# Designing a minibinder for the ribonuclease P protein of Nanchangia anserum

The surface this binder covers is an exposed β-strand edge, flanked by hydrophobic patches and by helices and loops bearing arginine and lysine. It belongs to the ribonuclease P protein component of Nanchangia anserum.

Target sequence: MVRGADFTFALRKGRHGGTRHFVVHYATGQSEHRAPLVGFAVPKRQIPLAVDRKRVARRLRHLMREHLGDLEDYSRLVITVKAPAAQASSAELRACLDKGLSKVGIDADPGQAAD

Starting binder, 68 residues: NDDENEVELSFLMADGRSMTVDMVRTKDGIRASMEPDEGDFSDSDTMEIAEFALPVIMLTLELLEAEQ

Modelled complex:
Amino acid sequence: MVRGADFTFALRKGRHGGTRHFVVHYATGQSEHRAPLVGFAVPKRQIPLAVDRKRVARRLRHLMREHLGDLEDYSRLVITVKAPAAQASSAELRACLDKGLSKVGIDADPGQAAD
Amino acid sequence: NDDENEVELSFLMADGRSMTVDMVRTKDGIRASMEPDEGDFSDSDTMEIAEFALPVIMLTLELLEAEQ
């Protein structure tokens, strides 16, 4: 099994959702590994400065920690960042992350204990 | 310019560990710098991330080209 090529195909065929700040792809049932894994991709064409790319990635990792329990076993999530994310507030990133996750079927805790 | 297709990668594991992967094109090919941000990574964990990094890059480049 060619793991890299197979996963690229699975990500393309999986669920995806675009928002203002990023695109979310979610592939289930395709990983050999039980534990979910989240990848953030920050293209230089979208955010030219490395310091800005690293900062956006760190902010998204922080926000995404709240949703790790909502990911299915054997899944992979990819968040591809768009240029507006470099200038977004934490509130804007959080709202767009919630929207993107919802579009691919990842809902926050239904009880909305939220926080 | 090939540098314009560069993609910075970051990974977050279900247990909260995280790693940053910087990909650099060189004359000898592509080199990856993998730096844990939080937590410790075994060789097995690092290999898992490296194997996922390639499809993440490929998907990202396809998305950028489709938006042209």

The binder's first strand forms backbone hydrogen bonds with target V38, F40, V42 and K44, while its helix lies across target F7, L11, L37 and V78. Each variant is made from the best design so far, called the template, and compared with it. All structures and binding changes here come from a model's assessment of each interface, not from measurement.

## The paired strand and the helix beside it

Can E8M with L9V be regarded as beneficial for engaging the target?

Result: Yes, the pair is predicted to be beneficial. Binder M8 gives up salt bridges to target R53 and K54 but still lies against both, and adds side-chain contact with target V42. Binder V9 touches target G39 as well as A41. Closer nonpolar packing may help, though neither substitution is tested alone. This variant becomes the template.

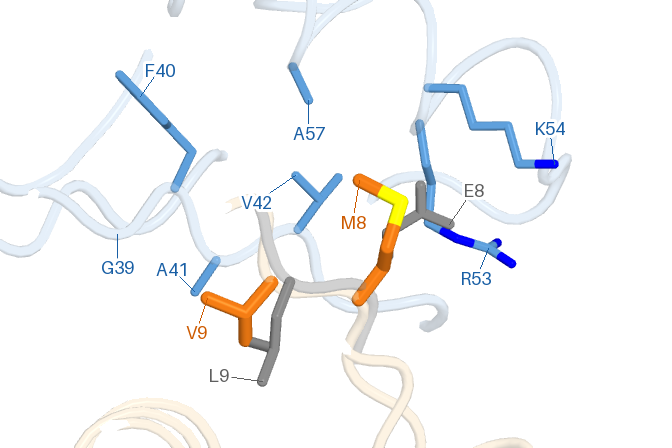
E8M and L9V near target G39, A41, V42, R53 and K54, with old side chains gray, new ones orange and target residues blue. Throughout, dashed lines are the polar contacts of just the one model drawn; the text goes by what most predictions agree on, which may be fewer bonds.

Are L12F, L59A and L64I together expected to enhance or reduce affinity?

Result: They are expected to reduce it greatly. Binder F12 keeps the leucine's partners, but A59 trades target L11 and H25 for F7, and binder I64 loses target Q46. Thinner packing along the helix is a plausible cause.

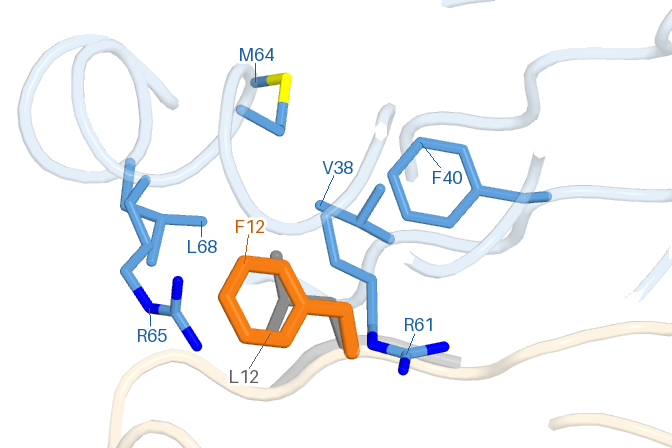
L12F among target F40, R61, M64, R65 and L68.

Would D40T, M58L and E67M tighten or loosen the grip on the target?

Result: Tighten it, by the prediction. Binder M67 rests against target K82, whereas the glutamate only grazed target Q46. Binder T40 and L58 make no lasting target contact. Methionine may suit the lysine's hydrocarbon stem, but its share of the gain is unknown. All three substitutions carry forward.

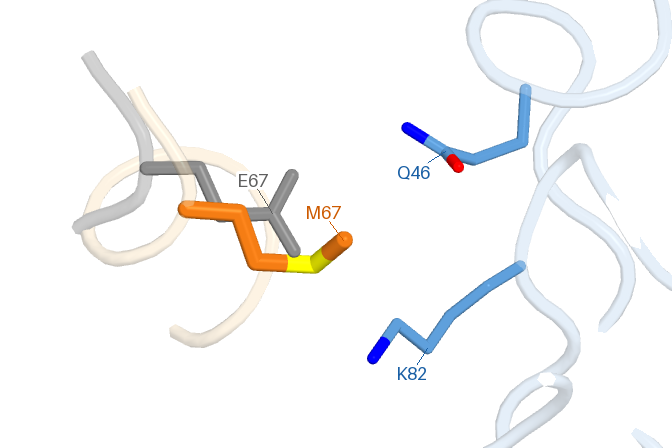
E67M beside target Q46 and K82.

How about D3S, F11I, S33V and E48L: good idea or bad idea for binding?

Result: Good idea; predicted affinity rises. Binder S3 meets target K44 and forms a backbone hydrogen bond with target R45. Binder L48 exchanges a salt bridge to target R76 for nonpolar contact with target L37. The smaller binder I11 makes little contact, while binder F52 gains target V38 and G39, suggesting a favorable repacking of this patch. All four enter the template.

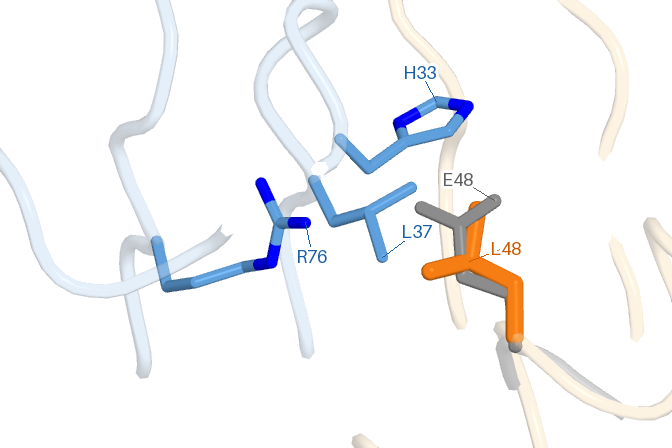
E48L with target H33, L37 and R76.

## The helix face and its neighbors

Is binding diminished in the variant carrying L58N, L63D, L64H and M67F?

Result: Yes, modelled binding is diminished. Binder D63 hydrogen-bonds to target H25 and T80, and binder H64 to target R45 and Q46, but contacts with target P43 and K82 are lost at binder positions 64 and 67. Polar groups must shed water to enter an interface, and these bonds may not repay that cost.

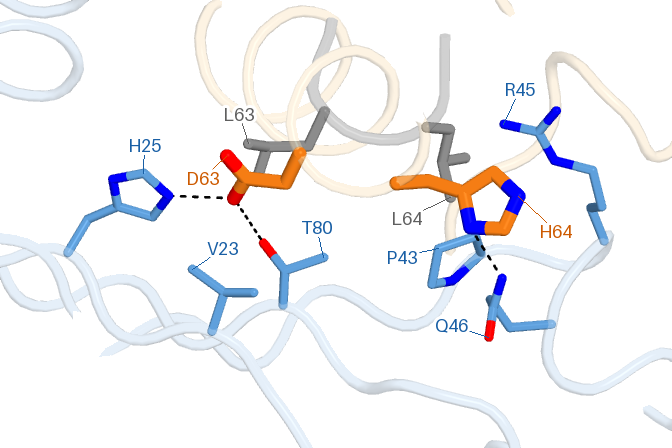
L63D and L64H near target H25, P43, R45, Q46 and T80.

Can I order a variant with V9L, L12W, D37Y and F52D without worrying about losing binding?

Result: No, predicted binding drops sharply. Binder D52 leaves the patch around target L37 and V78, binder Y37 loses the salt bridge to target R61, and the binder shifts position. Replacing a well-packed aromatic ring with a charge is a likely contributor, although the bulky binder W12 could also matter.

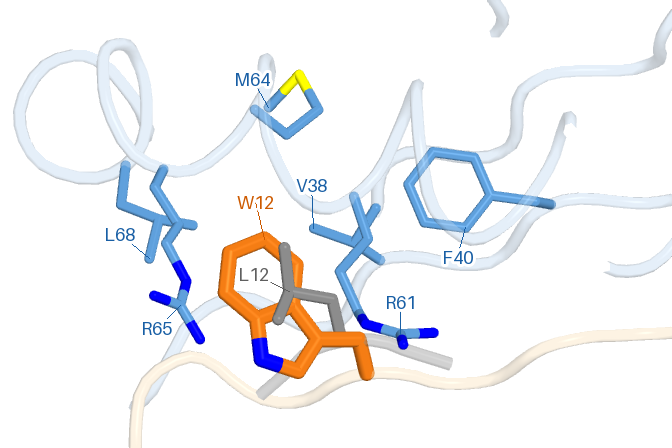
L12W among target V38, R61, M64, R65 and L68.

Can E6L, M13L, F52L and L58V be considered beneficial for engagement?

Result: No, they are predicted to be strongly detrimental. Binder L52 touches only target H33, where phenylalanine spanned target L37, V38, G39, R76 and V78. Binder L6 keeps its backbone bond to target K44 but loses the salt bridge. Hydrophobicity alone may be insufficient at binder position 52.

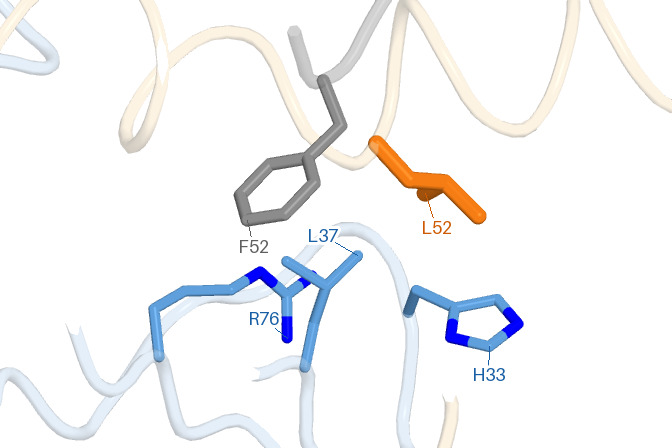
F52L near target H33, L37 and R76, with the old binder laid onto the new pose.

Should M13F, F52I and L64W be affinity-enhancing or affinity-reducing?

Result: They are expected to be strongly reducing. Binder I52 reaches target H33 and L37 but misses the rest of the ring's patch. Binder F13 keeps target L37, and binder W64 lies against target P43 and R45. Rings added elsewhere apparently do not replace the one removed.

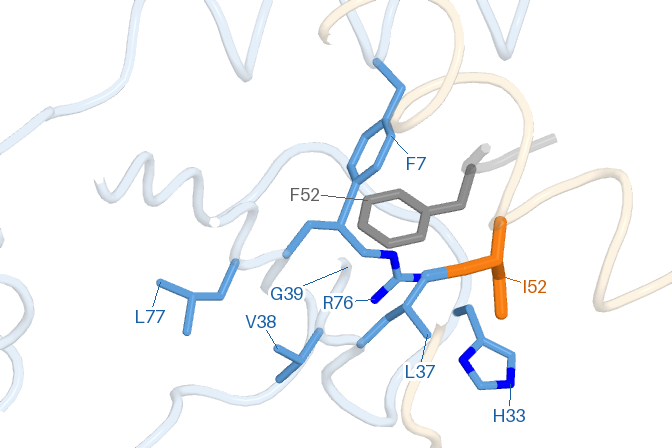
F52I near target H33, L37, V38, G39 and R76.

Would L48T with L64D make the grip tighter or looser?

Result: Looser, in the model. Binder T48 loses target L37. Binder D64 stays against target P43 and hydrogen-bonds to target Q46, while binder S3 and V7 lose some packing. Both substitutions make a leucine site polar, which may cost more than the new bond returns.

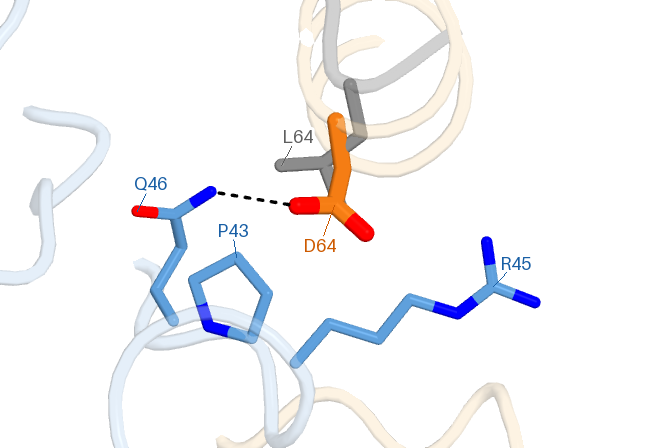
L64D beside target P43, R45 and Q46.

## The middle of the strand and the rim of the site

Are V9L and V33R a good idea or a bad idea for binding?

Result: Neither, really; predicted binding holds steady. Binder L9 adds target G39 and F40, binder R33 makes no stable contact, and binder D37 loses its salt bridge to target R61. These changes may cancel or simply matter little. The template stays.

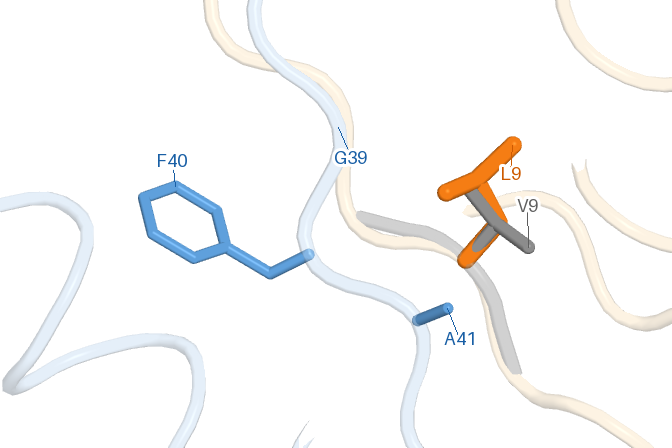
V9L against target G39, F40 and A41.

Does the variant with E4D and P55Y show diminished binding?

Result: No, computed binding is about the same. Binder D4 forms a salt bridge with target R45, and binder Y55 reaches target G4 as well as F7, while binder T60 loses target P43. The added contacts bring no clear gain, so neither substitution is kept.

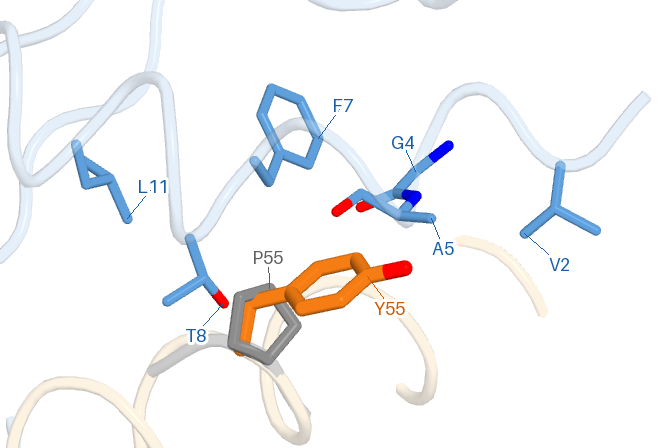
P55Y near target G4, F7, T8 and L11.

Could I order S3V, P55Y, E62Q and L64I together without risking binding?

Result: No, binding is predicted to fall steeply. Binder V3 loses target K44 and R45, binder Q62 loses the salt bridge to target R12, and binder I64 loses target Q46. Binder Y55 now lies against target F7, L11 and V78. Since P55Y is tolerated alongside E4D, the other substitutions are likelier causes, though the tyrosine sits differently here.

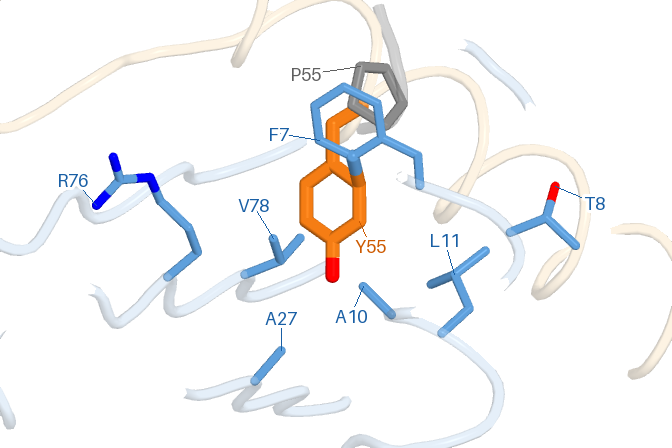
P55Y near target F7, L11 and V78.

Do M13I, G16A, F52L and L64T benefit engagement of the target?

Result: No, the set is predicted to be highly detrimental. Binder L52 merely brushes target H33, binder A16 lacks glycine's backbone bond to target R65, and binder T64 moves from target P43 and Q46 to V23, H25 and T80. The whole binder shifts, perhaps partly because its aromatic anchor is gone.

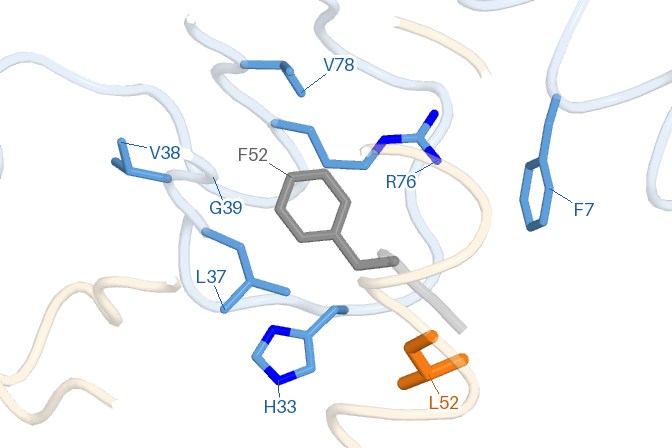
F52L with target H33, L37, R76 and V78.

## The strand beside the target's basic helix

Is the combination of E4W, S10H and D37F expected to raise or lower affinity?

Result: It is expected to lower it substantially. Binder H10 keeps a hydrogen bond to target R61 and adds target A57. Binder F37 touches that arginine without a salt bridge, binder W4 finds no steady partner, and binder E6 loses its salt bridge to target K44. Removing acidic groups near this basic surface may outweigh the extra packing.

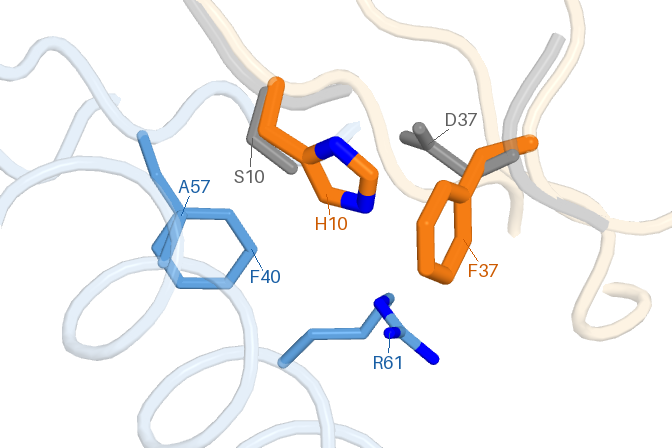
S10H and D37F beside target F40, A57 and R61.

Would S3I, S10G, M13L and D37S tighten or loosen the binder's hold?

Result: They are predicted to loosen it. Binder G10 and S37 give up a hydrogen bond and a salt bridge, respectively, to target R61, and binder I3 loses the backbone bond to target R45. These losses may explain the drop, and flexible glycine may also destabilize the strand.

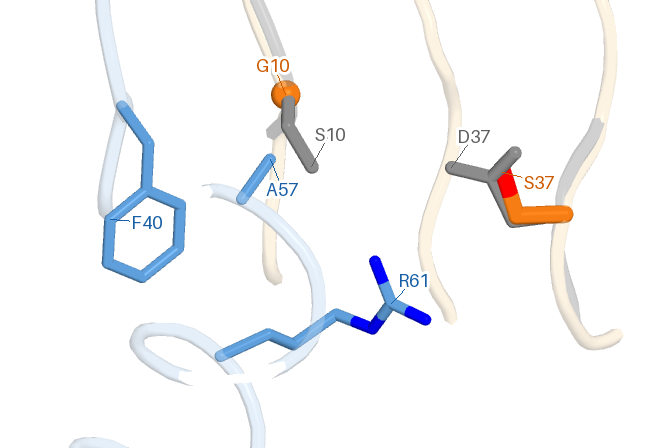
S10G and D37S beside target F40, A57 and R61.

What about M8E, V9L and S10N: good or bad for binding?

Result: Neither; modelled binding stays about level, and the template is retained. Binder E8 regains a salt bridge to target R53, and binder N10 preserves the hydrogen bond to target R61, although binder D37 loses its bridge there. This variant reverses E8M and L9V without an evident penalty, which the contacts do not fully explain.

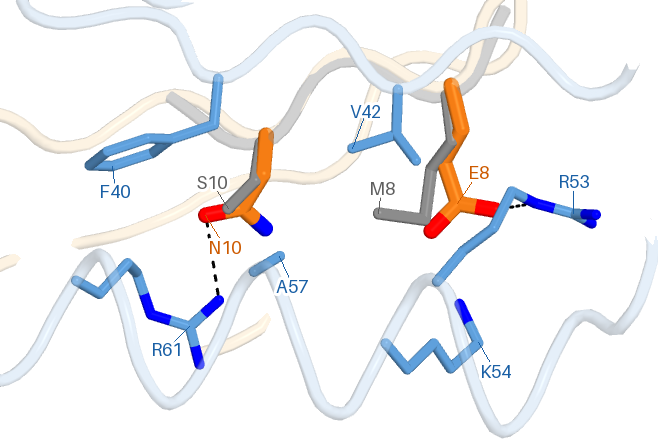
M8E and S10N near target F40, V42, R53 and R61.

## The whole interface

The best design carries D3S, E8M, L9V, F11I, S33V, D40T, E48L, M58L and E67M. It is predicted to bind far better than the starting design, with a confidently modelled interface.

Final binder: NDSENEVMVSILMADGRSMTVDMVRTKDGIRAVMEPDEGTFSDSDTMLIAEFALPVILLTLELLEAMQ

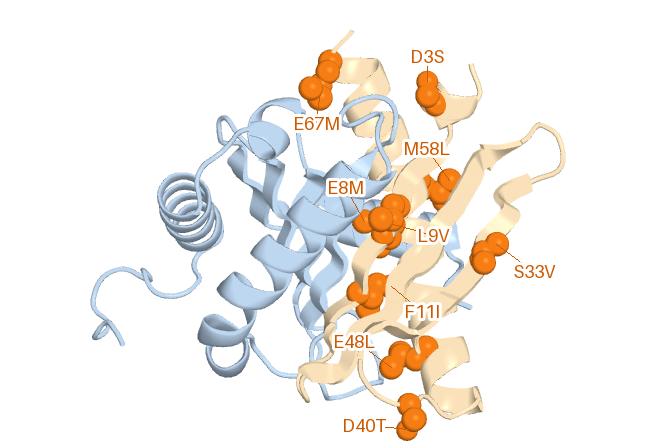
The final complex, with the target pale blue, the binder pale orange and side chains that differ from the start as orange spheres.

The predictions favor a binder strand paired with the target's edge through the backbone of binder positions 6, 8, 10 and 12, with L12 against target F40, M64, R65 and L68. Depending on context, binder position 8 accepts methionine or glutamate, and position 9 valine or leucine. The favored designs also offer polar partners to the basic surface: binder S3 and E6 for target K44 and R45, serine or asparagine at binder position 10 for target R61, and binder E62 for target R12.

On the binder's helix, the predictions favor phenylalanine at 52, leucines at 48, 59, 63 and 64, and methionine at 67. Every variant lacking F52 fares far worse, though each carries other substitutions too. With that caution, the predictions argue against removing this ring, shrinking the leucines or making them polar for the sake of hydrogen bonds, and stripping away the partners of the target's arginines and lysines.